The starting design is a 94-residue helical minibinder directed against a DUF4168 domain-containing protein from a Betaproteobacteria bacterium.

Target sequence: MLTRSHIALGMLASMLAAGNAFAVSKEAQEFMNIQSKMAPDQCELQRLSGQAAAAQRAGDLGKRQGLNMQMEPVVKRLQSNQPRIQELAKYVQASSPDYQVVMQQNIDLRAKCKY

Starting design: MNIDFDAILERFEELEDEDLSFEELLEKLREIIRRVQGPENAEAADALYEHLFFRLDVEGVYVDGAEAYKVIKRLLKEQQREQRAAQRAAAQAQ

Folding the sequences together gives this model.
């Protein structure tokens, strides 16, 4: 159990006896639904951002600018979710019973990014 | 068991003026936490990193390395305060 042994429990929160993934609160479920919908854009942004950093280091300003233009609509879509995400985050704090389930989904979604 | 936030912050603050991208900053952050905690605390190190990344996402910090630096620094201090509070509570339970 990730939660049995340590400070990671205290930092990730929770003393939850095994994740209750099927019974998370309504607010945590909505948070996770939004998070899941954001995941393709987050993966794309990660890819573009890495390419932009490489172009910057290479001094290729034209490529850097083109990548910035590609990132702009992705960032705007992600930002459109921020008001609701911020409101729902109150219900998935590290002390919440649902925290571990939400964190595990975040990790899993990020691990699925393919480039 | 214990995260050495002083050592992590000291090393992390050395990055302040390096003009790092978001990706480079997170890579260096992960390395700093792992190095400070050592292999016997790798699970705790990974948990801290994942929590900080999650918090960046919640705060809408997606691409700006300078913004991420400021937020991570603040979050590390928050986690340090939480650890100290938990240690005091555990000591009082004795």
């Amino acid at each position: 159990m990730l939660t049995r042994s340590h400070i990671a429990l205290g930092m990730l929160a929770s003393m939850l006896a095994a994740g209750n993934a099927f019974a998370v609160s309504k607010e945590a479920q909505e948070f996770m639904n939004i998070q899941s919908k954001m995941a393709p854009d987050q993966c794309e942004l990660q890819r573009l951002s890495g390419q932009a950093a490489a172009a910057q280091r290479a001094g290729d300003l034209g490529k850097r600018q083109g990548l910035n233009m590609q990132m702009e609509p992705v960032v705007k879509r992600l930002q459109s979710n921020q008001p609701r995400i911020q409101e729902l985050a109150k219900y998935v704090q590290a002390s919440s019973p649902d925290y571990q389930v939400v964190m595990q989904q975040n990790i899993d979604l990020r691990a699925k990014c393919k480039y | 068991m214990n995260i050495d936030f002083d050592a992590i912050l000291e090393r992390f603050e050395e990055l302040e003026d390096e003009d790092l991208s978001f990706e480079e900053l997170l890579e260096k952050l992960r390395e700093i936490i792992r190095r400070v905690q050592g292999p016997e605390n790798a699970e705790a190190a990974d948990a801290l990193y994942e929590h900080l990344f999650f918090r960046l996402d919640v705060e809408g910090v997606y691409v700006d390395g300078a913004e991420a630096y400021k937020v991570i620094k603040r979050l590390l201090k928050e986690q340090q305060r939480e650890q100290r509070a938990a240690q005091r509570a555990a000591a009082q339970a004795q």

The binder lies against the target's helices mainly through its third helix and the following loop, with one salt bridge from its second helix. All structures and binding effects described here come from computation rather than measurement. Changed positions are always the binder's, and each trial is compared with the working design, the best so far.

## Trial 1

The change is Y to V at position 62, a loop residue resting on the target's L45 and L78 and hydrogen-bonding to its Q82. The model predicts far looser binding. V62 keeps no steady contact and the binder shifts, probably because valine is too short to replace the ring.

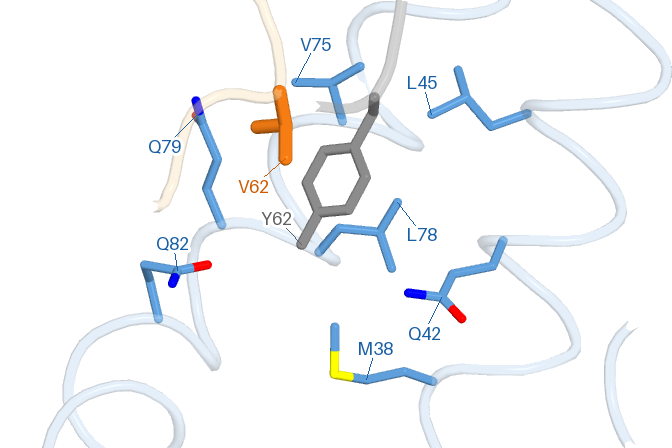
Y to V at position 62 near the target's L45, L78 and Q82, with the old side chain gray, the new one orange and target residues blue. The close-ups each come from a single predicted structure, whose polar contacts are dashed; some don't hold up in repeat predictions, and the text doesn't count them.

## Trial 2

E to S at position 23 shortens a helix 2 residue that grazes the target's Q46 and S49. The variant is predicted to bind about as well as the working design. Serine brushes the target's Q46 and G50, exchanging one marginal contact for another.

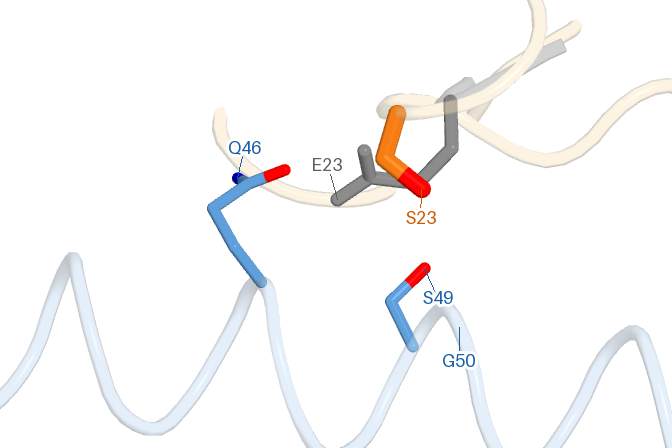
E to S at position 23, with the target's Q46, S49 and G50.

## Trial 3

A to G at position 44 alters a helix 3 residue with no steady target contact. It appears inconsequential for predicted binding. Glycine makes no lasting contact either.

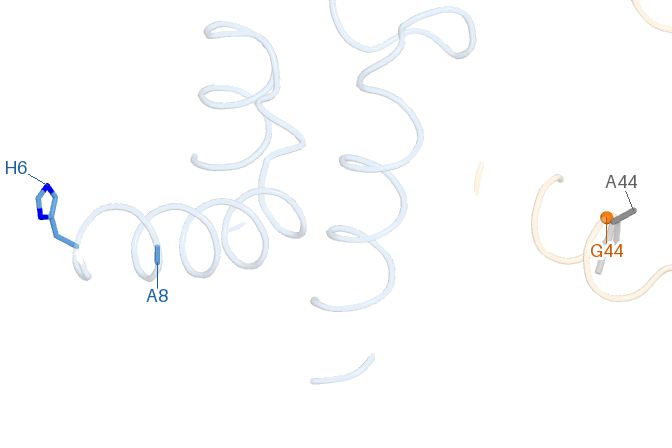
A to G at position 44, with the target's H6 and A8.

## Trial 4

H to M at position 51 replaces a helix 3 residue hydrogen-bonded to the target's Y99. With it, predicted binding holds steady. Methionine only skims the target's Y99 and M103, suggesting that the hydrogen bond is dispensable.

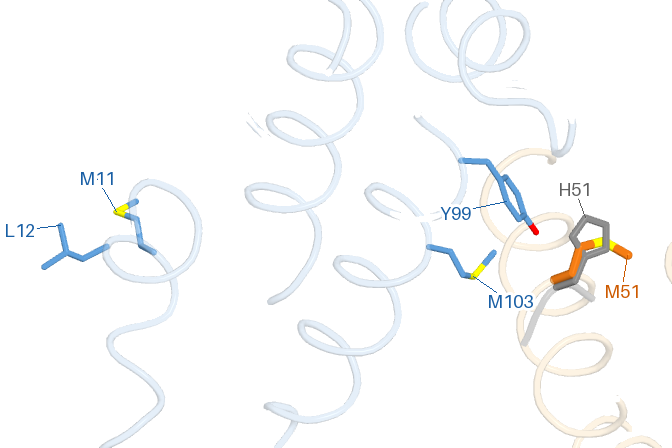
H to M at position 51, with the target's Y99 and M103.

## Trial 5

Helix 3 receives E to Q at position 43, which leans on the target's L2, and L to F at position 48, which has no steady partner. The variant is expected to bind about equally well. Neither new residue engages the target, so the L2 contact seems to matter little.

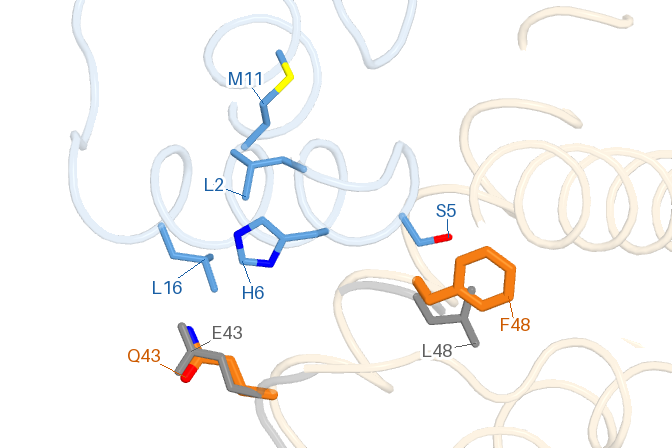
E to Q at position 43 and L to F at position 48, with the target's L2, H6 and M11.

## Trial 6

F to L at position 5, in helix 1 and without target contact, accompanies E to Y at position 59, which grazes the target's Q82 and Q86. The pair appears detrimental to predicted binding. Contacts at both positions are essentially unchanged and do not explain the loss.

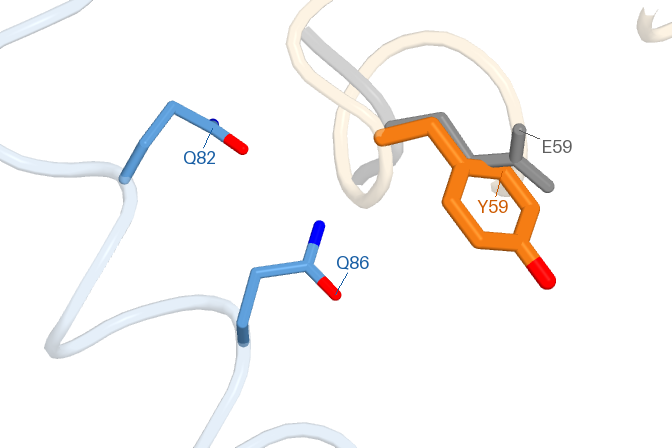
E to Y at position 59, with the target's Q82 and Q86.

## Trial 7

A to I at position 47 joins L to F at position 48, two helix 3 sites without steady contacts. Predicted binding loosens. The binder's I47 brushes the target's Q100 and I107, while F48 stays unengaged. Since F48 is tolerated in trial 5, the bulkier residue at 47 is the likelier cause, though it is not tested alone.

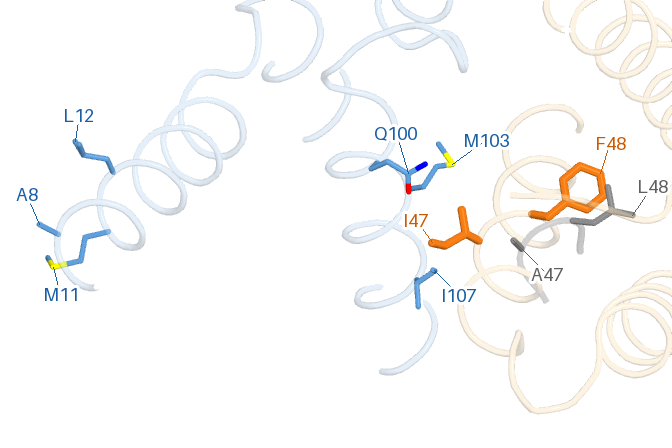
A to I at position 47 and L to F at position 48, with the target's Q100, M103 and I107.

## Trial 8

E to D at position 43 shortens the residue touching the target's L2. The variant is predicted to match the working design. That contact again disappears without evident cost.

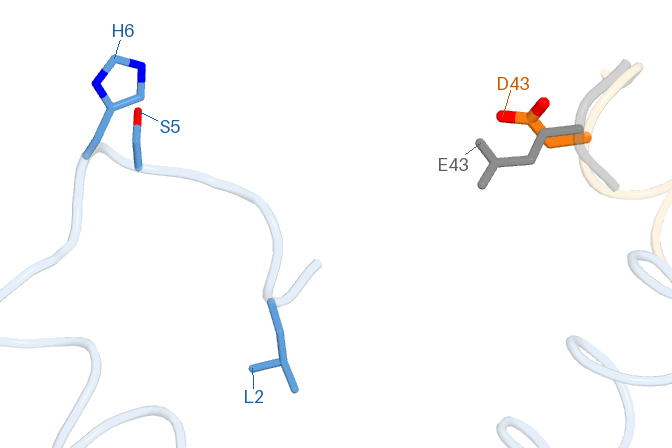
E to D at position 43, with the target's L2, S5 and H6.

## Trial 9

Y to H at position 62 changes the ring that meets the target's L45, L78 and Q82, while Q to D at position 79 changes a helix 4 residue without target contact. Together they appear harmful to predicted binding. Histidine retains both leucine contacts but loses the hydrogen bond. A smaller, more polar ring may suit the leucines poorly, although the new aspartate could also contribute.

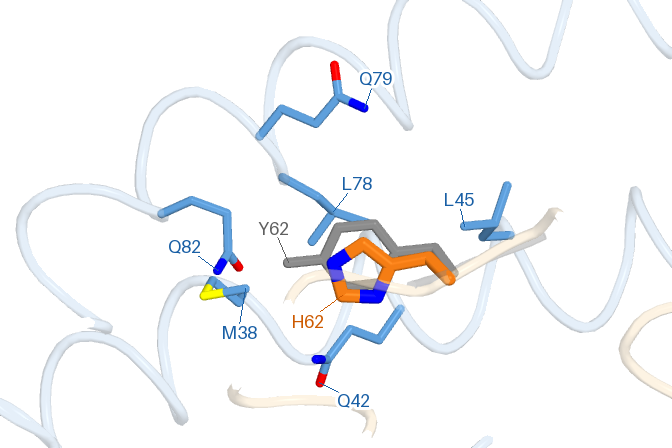
Y to H at position 62, with the target's L45, L78 and Q82.

## Trial 10

L to F at position 48, a noncontacting site, is paired with F to E at position 54, where the helix 3 ring nestles among the target's F31, Y99, V102, M103 and N106. Predicted binding is far looser, and the model cannot place the binder with confidence. Given the earlier tolerance of F48, the likely cause is a charge placed in a largely hydrophobic pocket.

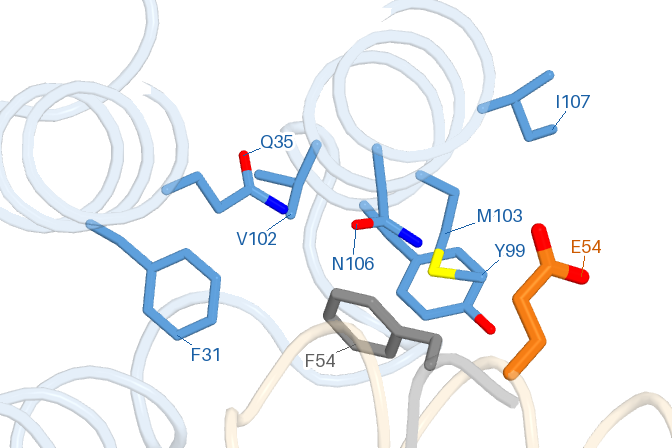
F to E at position 54, with the target's F31, Y99, V102 and M103.

## Trial 11

A to L at position 47, which has no steady partner, accompanies F to L at position 54, the ring in that same pocket. The variant is expected to bind worse. The binder shifts, its L54 retains only the target's F31, and its L47 skims the target's M103. Leucine probably underfills the pocket, but added bulk at 47 may share responsibility.

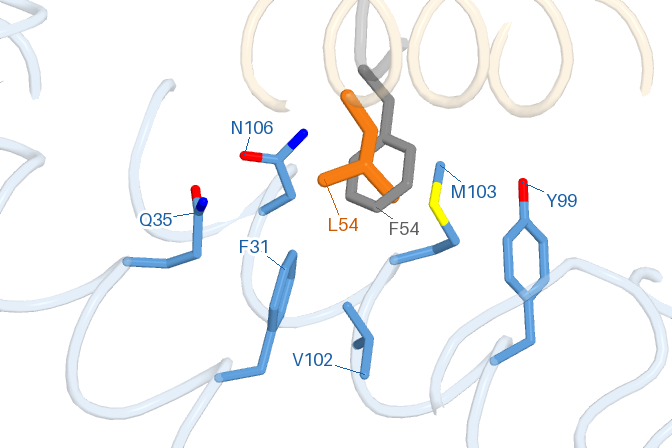
F to L at position 54, with the target's F31, Y99 and M103.

## Trial 12

A to P at position 44 revisits a noncontacting site in helix 3. It appears inconsequential for predicted binding. The binder shifts, but proline gains no steady contact. Its position near the start of the helix may explain why it is tolerated.

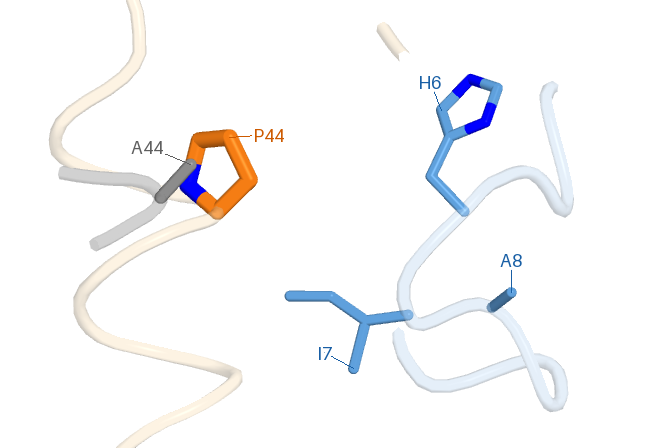
A to P at position 44, with the target's H6, I7 and A8.

## Trial 13

F to R at position 53 replaces a helix 3 ring lying against the target's R110. Predicted binding tightens, and the variant becomes the working design.

Arginine still lies against R110 despite their like charges, so the local contact does not explain the gain. The binder resettles: its E23 meets the target's Q46, its F54 reaches the target's V92, and its D57 forms a backbone hydrogen bond with the target's Q82. Contacts with the target's V102 (from F54) and L45 (from Y62) lapse. The benefit may come from this new seating.

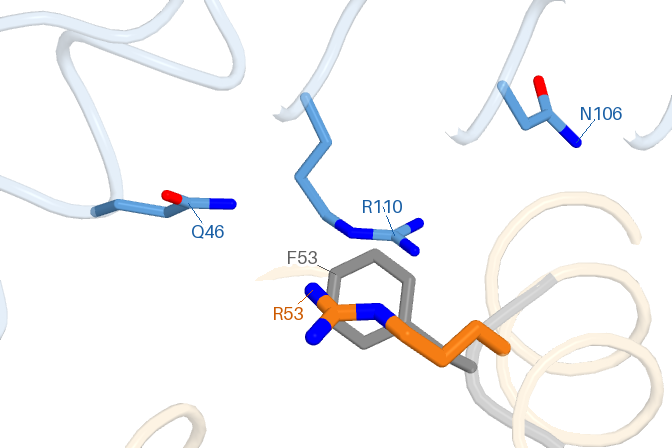
F to R at position 53, with the target's Q46, N106 and R110.

## Trial 14

Y to F at position 62 removes the hydroxyl from a residue now touching the target's M38, L78 and Q79 and hydrogen-bonding to its Q82. It comes with E to K at position 78, a noncontacting helix 4 site. The variant is predicted to bind about equally well. Phenylalanine touches all four target residues without the hydrogen bond, and lysine touches none, suggesting that the ring matters more than its hydroxyl.

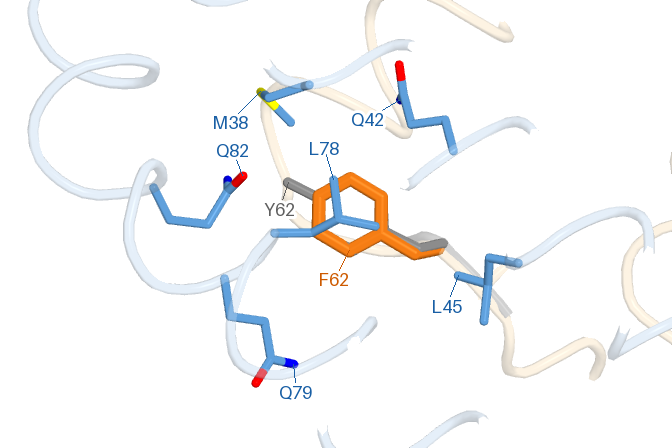
Y to F at position 62, with the target's M38, L78, Q79 and Q82.

## Trial 15

E to R at position 50 reverses a helix 3 charge that rests on the target's I107 and forms a salt bridge with its R110. This appears detrimental to predicted binding. Arginine keeps the I107 contact but loses the bridge, and the binder shifts. The binder's D57 now pairs with R110, apparently too little to offset another positive charge nearby.

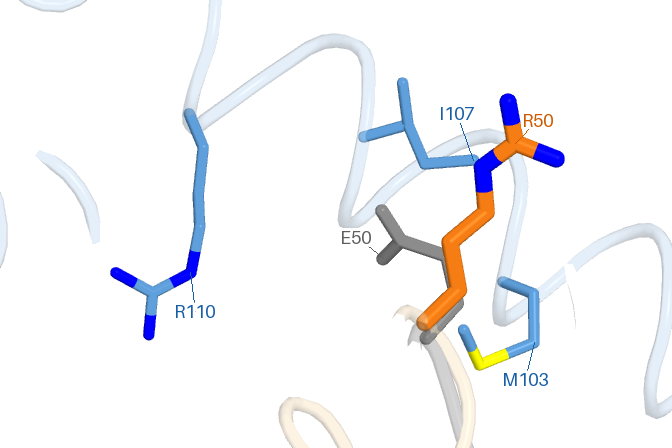
E to R at position 50, with the target's M103, I107 and R110.

## Trial 16

Y to F at position 62, which meets the target's M38, L78, Q79 and Q82, is combined with V to K at position 63, a loop residue touching the target's L45. Predicted binding tightens, and both changes enter the working design.

The binder's K63 lies along the target's M71 and V75, forms a salt bridge with its E72 and makes a backbone hydrogen bond with its S49. F62 now merely grazes the target's L45, while the binder's D19 engages the target's Q56 and R57, and its S21 meets the target's S49. Lysine suits a hydrophobic stretch ending in an acid and plausibly drives the gain, though it is never tested without F62.

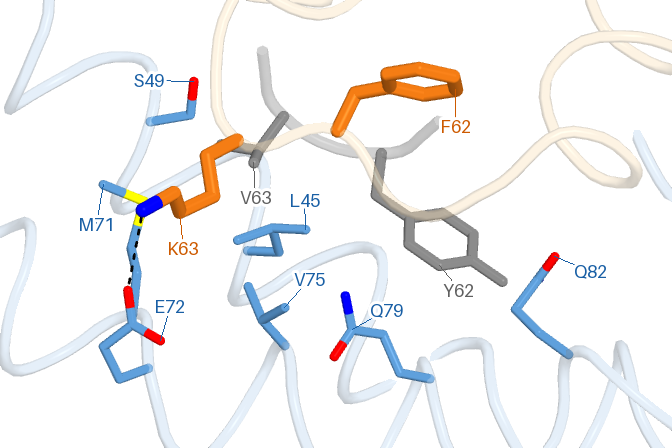
Y to F at position 62 and V to K at position 63, with the target's L45, S49, M71, E72 and V75.

## Trial 17

F to T at position 22, a helix 2 residue grazing the target's S49, accompanies R to E at position 53, beside the target's R110. Predicted binding is about level with the working design, so neither is kept. Threonine makes no steady contact. The binder's E53, E23 and D57 all form salt bridges with R110, while its E50 loses one. The lack of net gain suggests that the charge at 53 is not decisive.

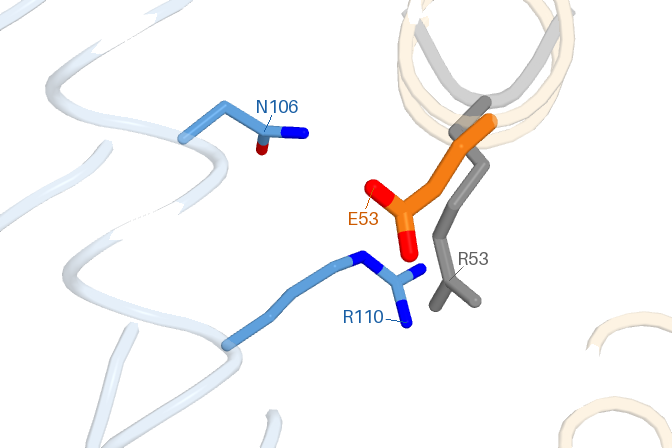
R to E at position 53, with the target's N106 and R110.

## The final design and the target's preferences

The best design is that of trial 16, carrying F to R at position 53, Y to F at position 62 and V to K at position 63. It is predicted to bind far better than the starting design, with a confidently modelled interface.

Final design: MNIDFDAILERFEELEDEDLSFEELLEKLREIIRRVQGPENAEAADALYEHLRFRLDVEGVFKDGAEAYKVIKRLLKEQQREQRAAQRAAAQAQ

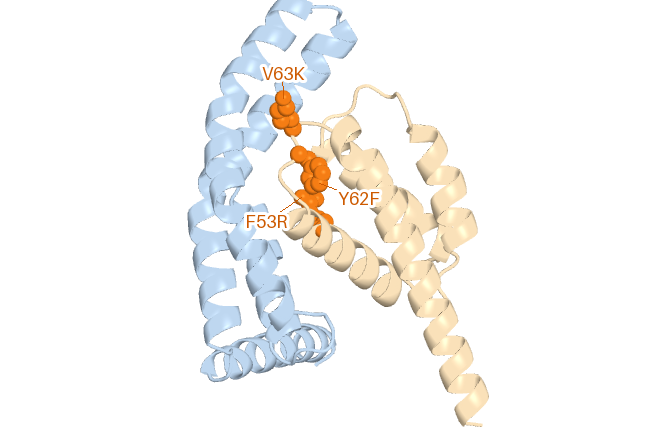
The final complex, with the target pale blue, the binder pale orange and side chains that differ from the start as orange spheres.

The predictions favor a large aromatic residue at binder position 54, filling the target's pocket of F31, V92, Y99, V102 and M103. They favor an acid at 50 facing the target's R110, and a long, positive side chain at 63 reaching across the target's M71 and V75 to E72. At 53, arginine outperforms phenylalanine, and glutamate appears comparable in the one pairing tried. At 62, tyrosine or phenylalanine serves, although the ring contributes little direct contact once K63 is present. Binder positions 23, 43, 44 and 51 tolerate the substitutions tried.

The predictions disfavor valine at 62 and arginine at 50. Less certainly, because other changes accompany them, they argue against a charged or smaller residue at 54, histidine at 62 and added bulk at 47.